Designing a minibinder against a Bacillota iron chaperone

The target is an iron chaperone from Bacillota, or possibly one domain of it.

Target sequence: METLEEFLVKMDNPDHRSRTREVLEWTEAAFPELEARIAWNQPVFTHHGTFIIGFSTSKKHLAAAPEPAGIDRFAGEITEAGYDYTKQLIRIPWGTPVDFSLLKKIIQFNIEDKADCETFWRK

The site spans strands carrying Gln42, Gly54 to Ser58, His61, Ala65 and Arg91, and loops carrying Trp40, Thr86 to Leu89 and Trp121. The 78-residue binder meets it mainly through helix 4.

Starting binder: HFSKKEKEEIIEEGIEVAEKAGKKLKKAVKKVKKARKNDEAVLNAFAELLEEIKEPGEYRFELHLLFSRYKHYKAQQQ

Here is the predicted structure of the unmutated complex.
Amino acid sequence: METLEEFLVKMDNPDHRSRTREVLEWTEAAFPELEARIAWNQPVFTHHGTFIIGFSTSKKHLAAAPEPAGIDRFAGEITEAGYDYTKQLIRIPWGTPVDFSLLKKIIQFNIEDKADCETFWRK
Amino acid sequence: HFSKKEKEEIIEEGIEVAEKAGKKLKKAVKKVKKARKNDEAVLNAFAELLEEIKEPGEYRFELHLLFSRYKHYKAQQQ
């Protein structure tokens, strides 16, 4: 799997595919400084070689992975948006609207917090 | 740097994710539990665990995140 389009076309549910495409395209448009790629067969966005956010899918959710620091910083807002989370993932149910304002805050936080990061993961 | 506590947290989270992923992973999970004291054994056990999960998905992604972070922290010790 080499491209975001290859990831999307393998999704069986067309509504889930459309939602995921919307989020990926929004991320590219809102943060043109990020490089989109595939890692571990999942969409991943990096900034100058550092991990910013990744996405995965399941039967019940679109999942966003902004590193634990990105979840910890915004845990209250994640809950208020109606999303569950793990230590690694924010779970956006397919039936719940995507909170793009929250997603923007999380991605912006990671870009700024990792501005001097020279490694793929936070130290 | 990479503390014993941080290693244990990654290992414990990996075990929890793998147990949620399915009962057929029990053997691979046992290998992770036994490997805790040796970084190379932990890495090998994670790699075997990931070979057991064939479909892309949330649990496989979480395990890859944890595995990649463990490798990263191990590299920082050198």

All structures and binding outcomes here are computational estimates, and none has been measured. Each trial mutates the baseline, meaning the best binder so far.

Trial 1. Histidine 72 to phenylalanine changes a helix 4 residue that rests on the target's Thr119 and Trp121. The variant gives a predicted gain in affinity. Phe72 keeps both partners, and its less polar ring probably suits the tryptophan surface better. The mutation joins the baseline.

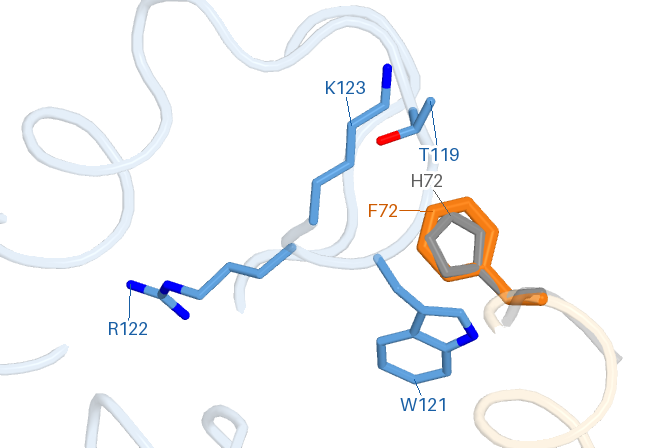
Histidine 72 to phenylalanine near the target's Thr119 and Trp121, with the old side chain gray, the new one orange and target residues blue. Only one of the repeated predictions is pictured each time, with dashes for its possible hydrogen bonds; a bond that most other predictions lack is treated as absent in the text.

Trial 2. Glutamate 9 to arginine alters a helix 1 position with no lasting target contact. The modelled interface is about as stable as before, so the baseline stands. Arg9 lies near the target's like-charged Lys87, while binder Arg69 gains a salt bridge to target Glu67. The effects may cancel, or both may be minor.

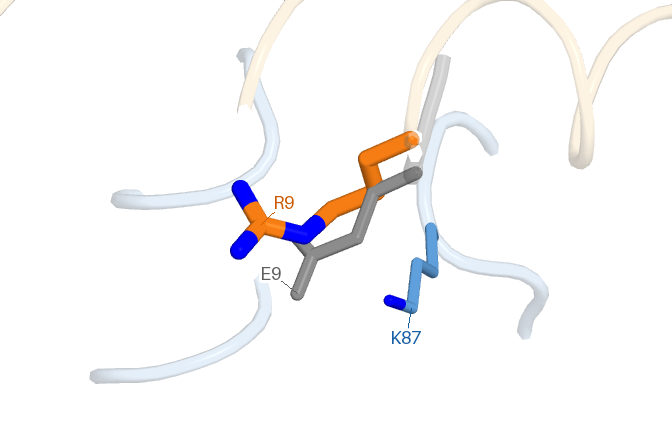
Glutamate 9 to arginine near the target's Lys87.

Trial 3. Leucine 66 to threonine and arginine 69 to lysine come together in helix 4. Leu66 lies against the target's Gln88, while Arg69 hydrogen-bonds to that residue and touches target Pro68 and Trp121. Relative to the baseline, the variant is predicted to be a far poorer binder and is dropped. It cannot be placed reliably on the target. Threonine favors helices less than leucine, and lysine lacks arginine's flat guanidinium group, but their effects cannot be separated.

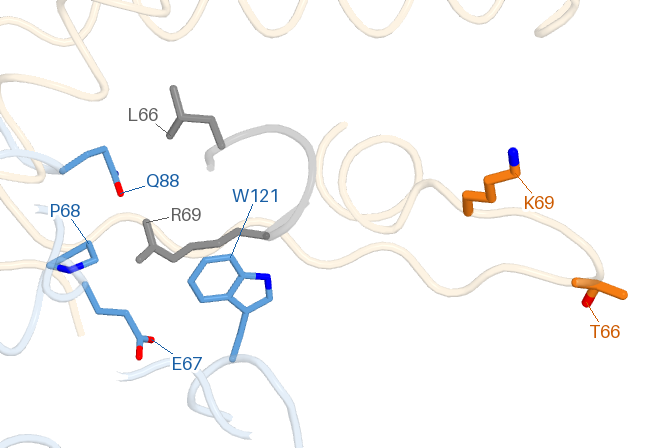
Leucine 66 to threonine and arginine 69 to lysine, overlaid on the earlier pose beside the target's Pro68, Gln88 and Trp121.

Trial 4. Glutamate 9 to arginine returns, away from the contacts, with arginine 69 to phenylalanine, at the residue touching the target's Pro68, Gln88 and Trp121. Predicted binding is diminished, and neither is kept. Phe69 meets Gln88 and Trp121 but gives up the hydrogen bond and Pro68. Since Arg9 alone is neutral, the likelier cause is a ring that cannot replace arginine's reach and polar tip.

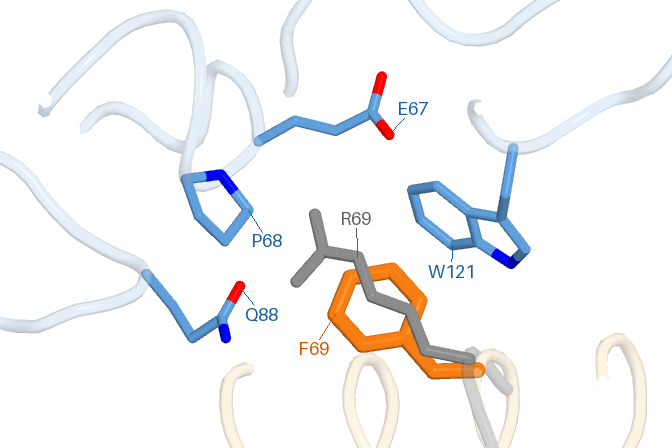
Arginine 69 to phenylalanine near the target's Pro68, Gln88 and Trp121.

Trial 5. Glutamate 13 to arginine reverses the charge of a helix 1 residue that leans on the target's Lys87 and Gln88, hydrogen-bonding to the latter. Against the baseline, computed binding is weaker, and the mutation is discarded. Arg13 instead touches target Thr86 and approaches Arg91, so the lost bond and repulsion between positive charges probably both contribute.

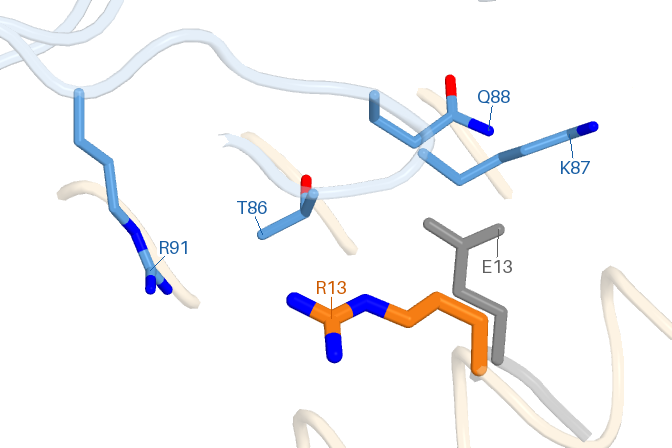
Glutamate 13 to arginine among the target's Thr86, Lys87, Gln88 and Arg91.

Trial 6. Histidine 64 to phenylalanine changes a helix 4 residue lying against the target's Trp40. Predicted affinity falls, so histidine stays. Phe64 still touches Trp40, and the contacts do not explain the loss. A swap that helps beside one tryptophan need not help beside another.

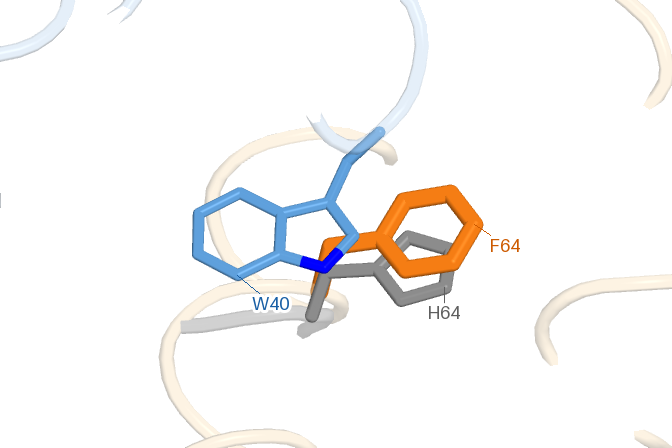
Histidine 64 to phenylalanine beside the target's Trp40.

Trial 7. Phenylalanine 61 to threonine is paired with serine 68 to methionine, both in helix 4. Phe61 nestles among the target's Trp40, Gln42, Gly54, Phe55, Ser56, Ala65 and Leu89. Ser68 touches both target tryptophans and hydrogen-bonds to Trp121. The modelled interface is far less stable, and the pair is rejected. No dependable binding pose emerges. Threonine may leave a cavity, and methionine adds bulk while removing a hydroxyl, so either could be responsible.

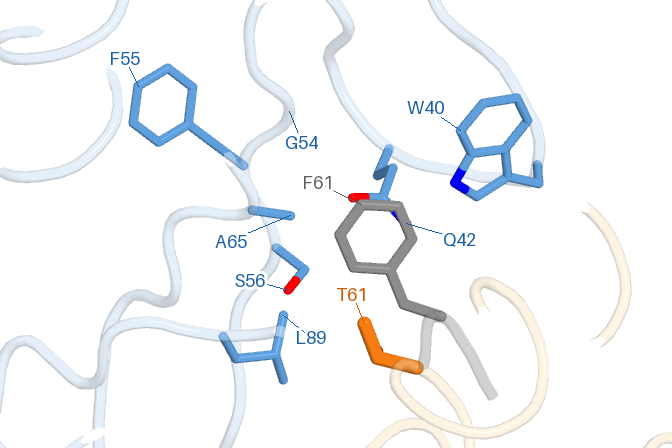
Phenylalanine 61 to threonine among the target's Trp40, Gln42, Gly54, Ser56 and Leu89.

Trial 8. Glutamate 13 to serine shortens the side chain that contacts the target's Lys87 and Gln88. The variant is predicted to bind about as well as the baseline, which is retained. Ser13 only grazes those residues, and binder Lys20 now sits near target Arg91. On this baseline the hydrogen bond to Gln88 seems dispensable.

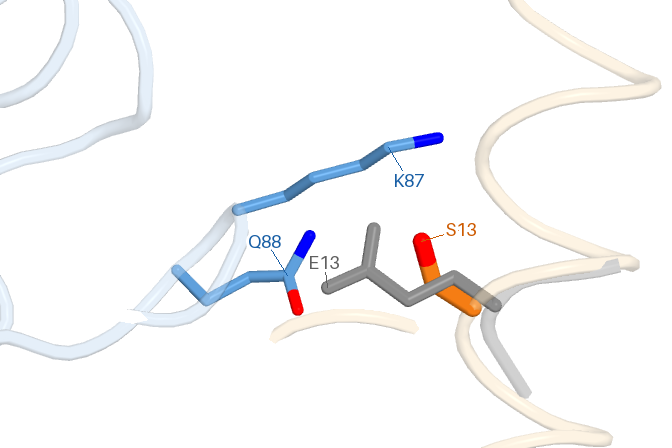
Glutamate 13 to serine beside the target's Lys87 and Gln88.

Trial 9. Glutamate 40 to lysine, in helix 3, accompanies proline 56 to asparagine, in the loop before helix 4. Glu40 has no persistent target contact, and Pro56 just brushes the target's Gln42. With these mutations, predicted binding is enhanced, and both enter the baseline. Lys40 remains off the interface, while Asn56 lightly touches target Asn41 and Gln42. A freer, more polar loop or the altered charge might help, but these faint contacts settle nothing.

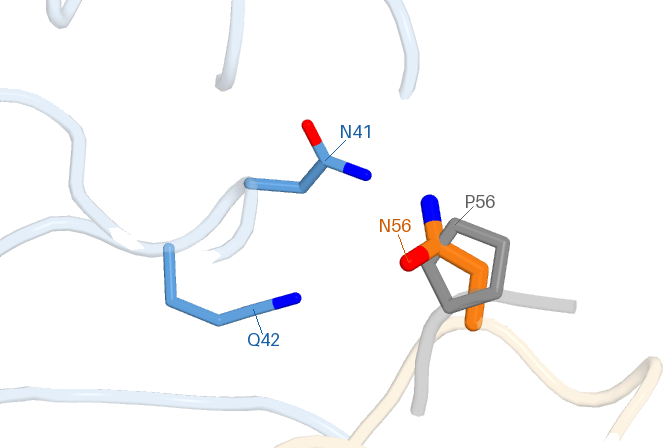
Proline 56 to asparagine near the target's Asn41 and Gln42.

Trial 10. Arginine 69 to serine trims the side chain spanning the target's Pro68, Gln88 and Trp121. Computed binding is weaker than the baseline's, so arginine remains. Ser69 keeps only a glancing contact with Trp121 and is probably too short to cover this patch.

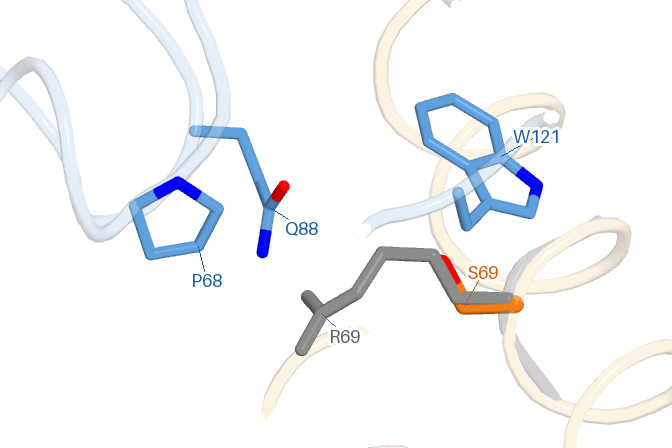
Arginine 69 to serine near the target's Pro68, Gln88 and Trp121.

Trial 11. Leucine 65 to histidine replaces a helix 4 residue that packs against the target's Trp40 and Trp121. The variant shows a large loss in predicted affinity and is set aside. Its position on the target becomes uncertain. A rigid, polar ring probably fits poorly in this hydrophobic space.

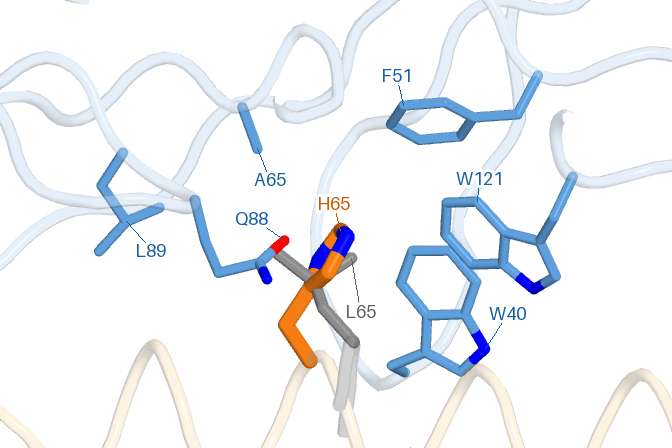
Leucine 65 to histidine near the target's Trp40, Phe51 and Trp121.

Trial 12. Glutamate 58 to aspartate shortens an acid early in helix 4. Glu58 forms a salt bridge with the target's Arg91, hydrogen-bonds to its His61 and Thr57 backbone, and touches its Ser58, Ala63 and Leu89. The modelled interface is more stable, and the mutation is carried forward. Asp58 gives up the salt bridge but hydrogen-bonds to target Ser56 and His61, still touching Leu89. Binder Phe61 picks up target Phe55, while binder Leu66 leaves Gln88 and Arg69 leaves Pro68. The shorter acid may seat this end of the helix better against the strands.

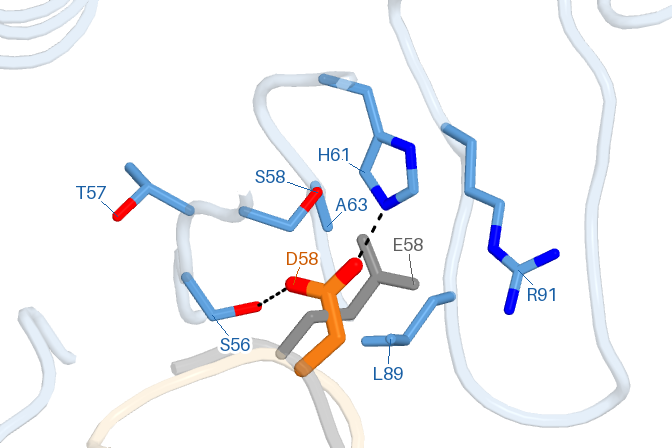
Glutamate 58 to aspartate among the target's Ser56, His61, Leu89 and Arg91.

Trial 13. Phenylalanine 61 to serine removes the ring from the target pocket lined by Trp40, Gly54 and Leu89. The result is predicted to be a far poorer binder than the baseline, which stands. Ser61 keeps just a hydrogen bond to target Ser56. The binder shifts, and its Asn56 and Arg60 lose their hydrogen bonds to target Gln42 and the Trp40 backbone. The ring apparently anchors neighboring contacts too.

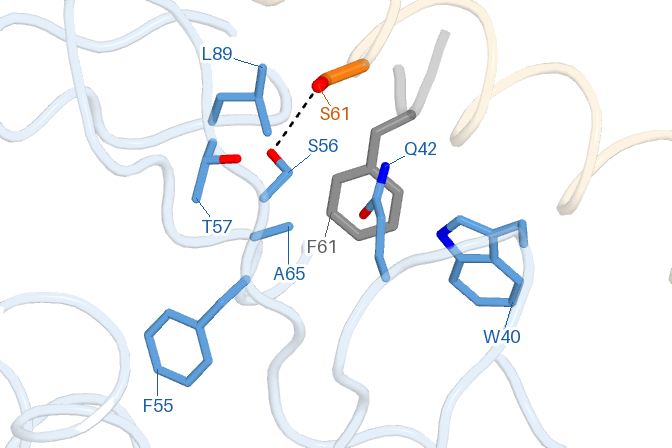
Phenylalanine 61 to serine among the target's Trp40, Gln42, Ser56 and Leu89.

Trial 14. Phenylalanine 61 to methionine puts a flexible hydrophobic chain in the same pocket. Predicted binding is greatly diminished, so phenylalanine stays. Met61 reaches the target's Trp40, Gln42, Gly54 and Ser56 but misses Phe55, Ala65 and Leu89, and binder Asn56 again loses its bond to Gln42. The pocket seems to need a broad, flat shape as well as hydrophobicity.

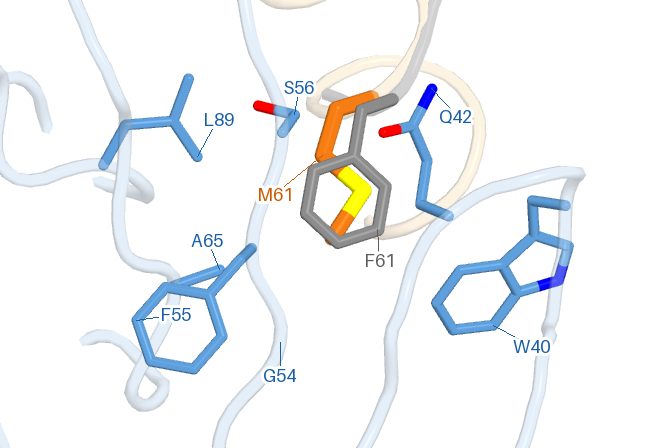
Phenylalanine 61 to methionine among the target's Trp40, Gly54, Ala65 and Leu89.

Trial 15. Aspartate 58 to glutamate is combined with arginine 60 to glutamate in helix 4. Asp58 hydrogen-bonds to the target's Ser56 and His61, while Arg60 bonds to its Trp40 backbone and touches Asn41. Against the baseline, computed binding is weaker, and both are dropped. Glu58 touches only target Ser58, Glu60 makes no stable contact, and binder Asn56 loses its bond to Gln42. Trial 12 suggests that the longer acid explains some of this, but the share from position 60 is unknown.

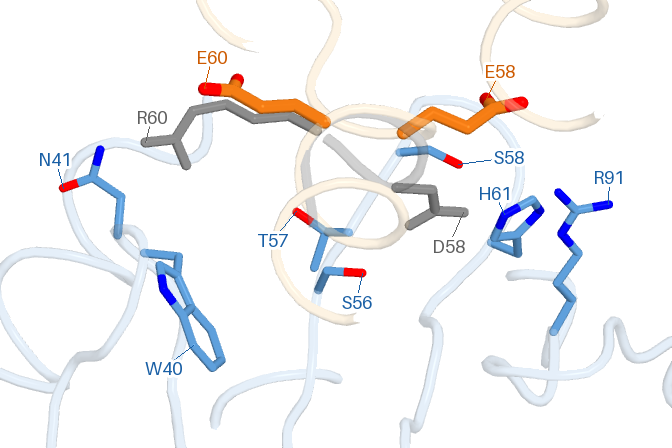
Aspartate 58 to glutamate and arginine 60 to glutamate near the target's Trp40, Asn41, Ser56 and His61.

Trial 16. Glutamate 62 to valine changes a helix 4 residue that hydrogen-bonds to the target's Thr86 and touches Gln88 and Leu89. Predicted affinity is about level, and the baseline is unchanged. Val62 keeps the packing without the bond, while binder Phe61 trades target Leu89 for Val44. Packing may matter more here than charge.

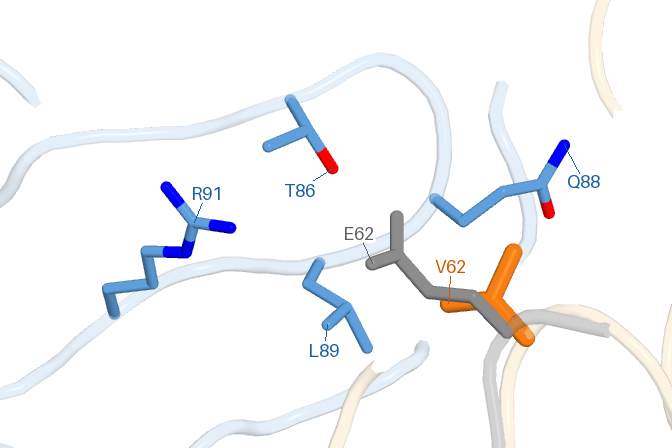
Glutamate 62 to valine beside the target's Thr86, Gln88 and Leu89.

Trial 17. Glutamate 13 to serine is tried on the newer baseline, where Glu13 still touches the target's Lys87 and bonds to Gln88. The modelled interface is less stable, so glutamate stays. Ser13 merely skims Lys87, although binder Leu66 regains Gln88. The contrast with trial 8 suggests that Glu13 matters more once other binder contacts with Gln88 have loosened.

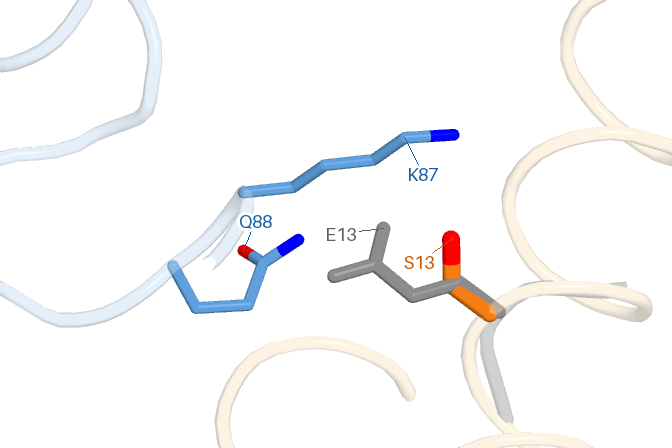
Glutamate 13 to serine near the target's Lys87 and Gln88.

Trial 18. Arginine 69 to valine replaces a residue that now touches only the target's Trp121. The variant is predicted to bind far more poorly than the baseline and is rejected. No convincing pose is found. Like serine, valine lacks reach, and its branched side chain may also unsettle the helix.

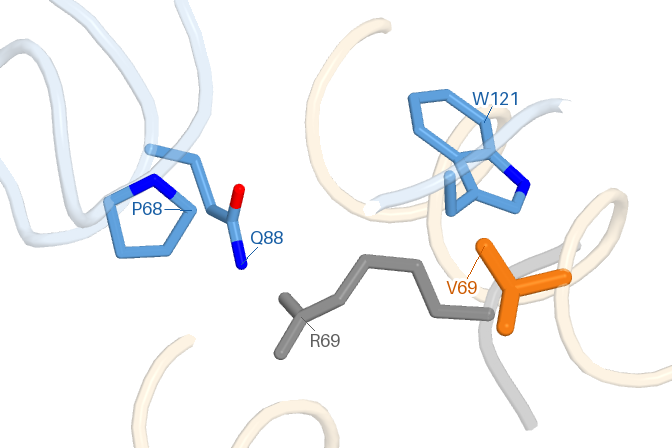
Arginine 69 to valine near the target's Pro68, Gln88 and Trp121.

The best design comes from trial 12 and is predicted to bind far better than the start, with a confidently modelled interface. It carries glutamate 40 to lysine, proline 56 to asparagine, glutamate 58 to aspartate and histidine 72 to phenylalanine.

Final binder: HFSKKEKEEIIEEGIEVAEKAGKKLKKAVKKVKKARKNDKAVLNAFAELLEEIKENGDYRFELHLLFSRYKFYKAQQQ

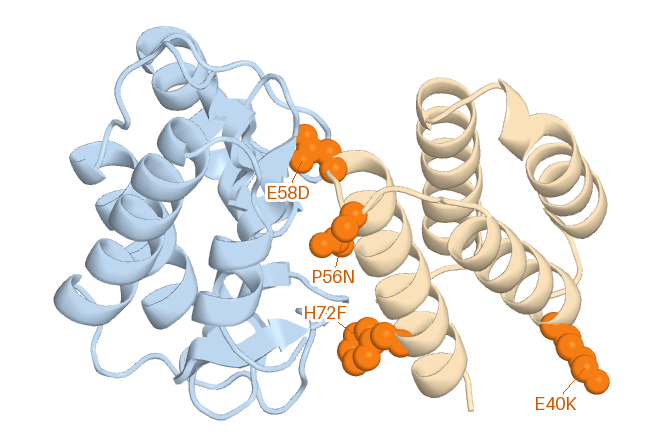
The final complex, with the target pale blue, the binder pale orange and side chains that differ from the start as orange spheres.

The predictions favor a helix anchored by binder Phe61 in the pocket beside target Trp40, with hydrophobic Leu65 against both target tryptophans. At the target's Trp121, they favor the binder's long Arg69 and aromatic Phe72. Around this core, they favor a short acid at binder position 58 for target Ser56 and His61, histidine at 64, and glutamate at 13 for target Gln88. The binder's Asn56, Arg60 and Ser68 add hydrogen bonds, though none is tested alone, and position 62 tolerates valine. The changes to avoid, by these predictions, are smaller or flexible side chains at 61, a polar ring at 65, phenylalanine at 64, short or aromatic replacements at 69, and a positive charge at 13, close to the target's Lys87 and Arg91.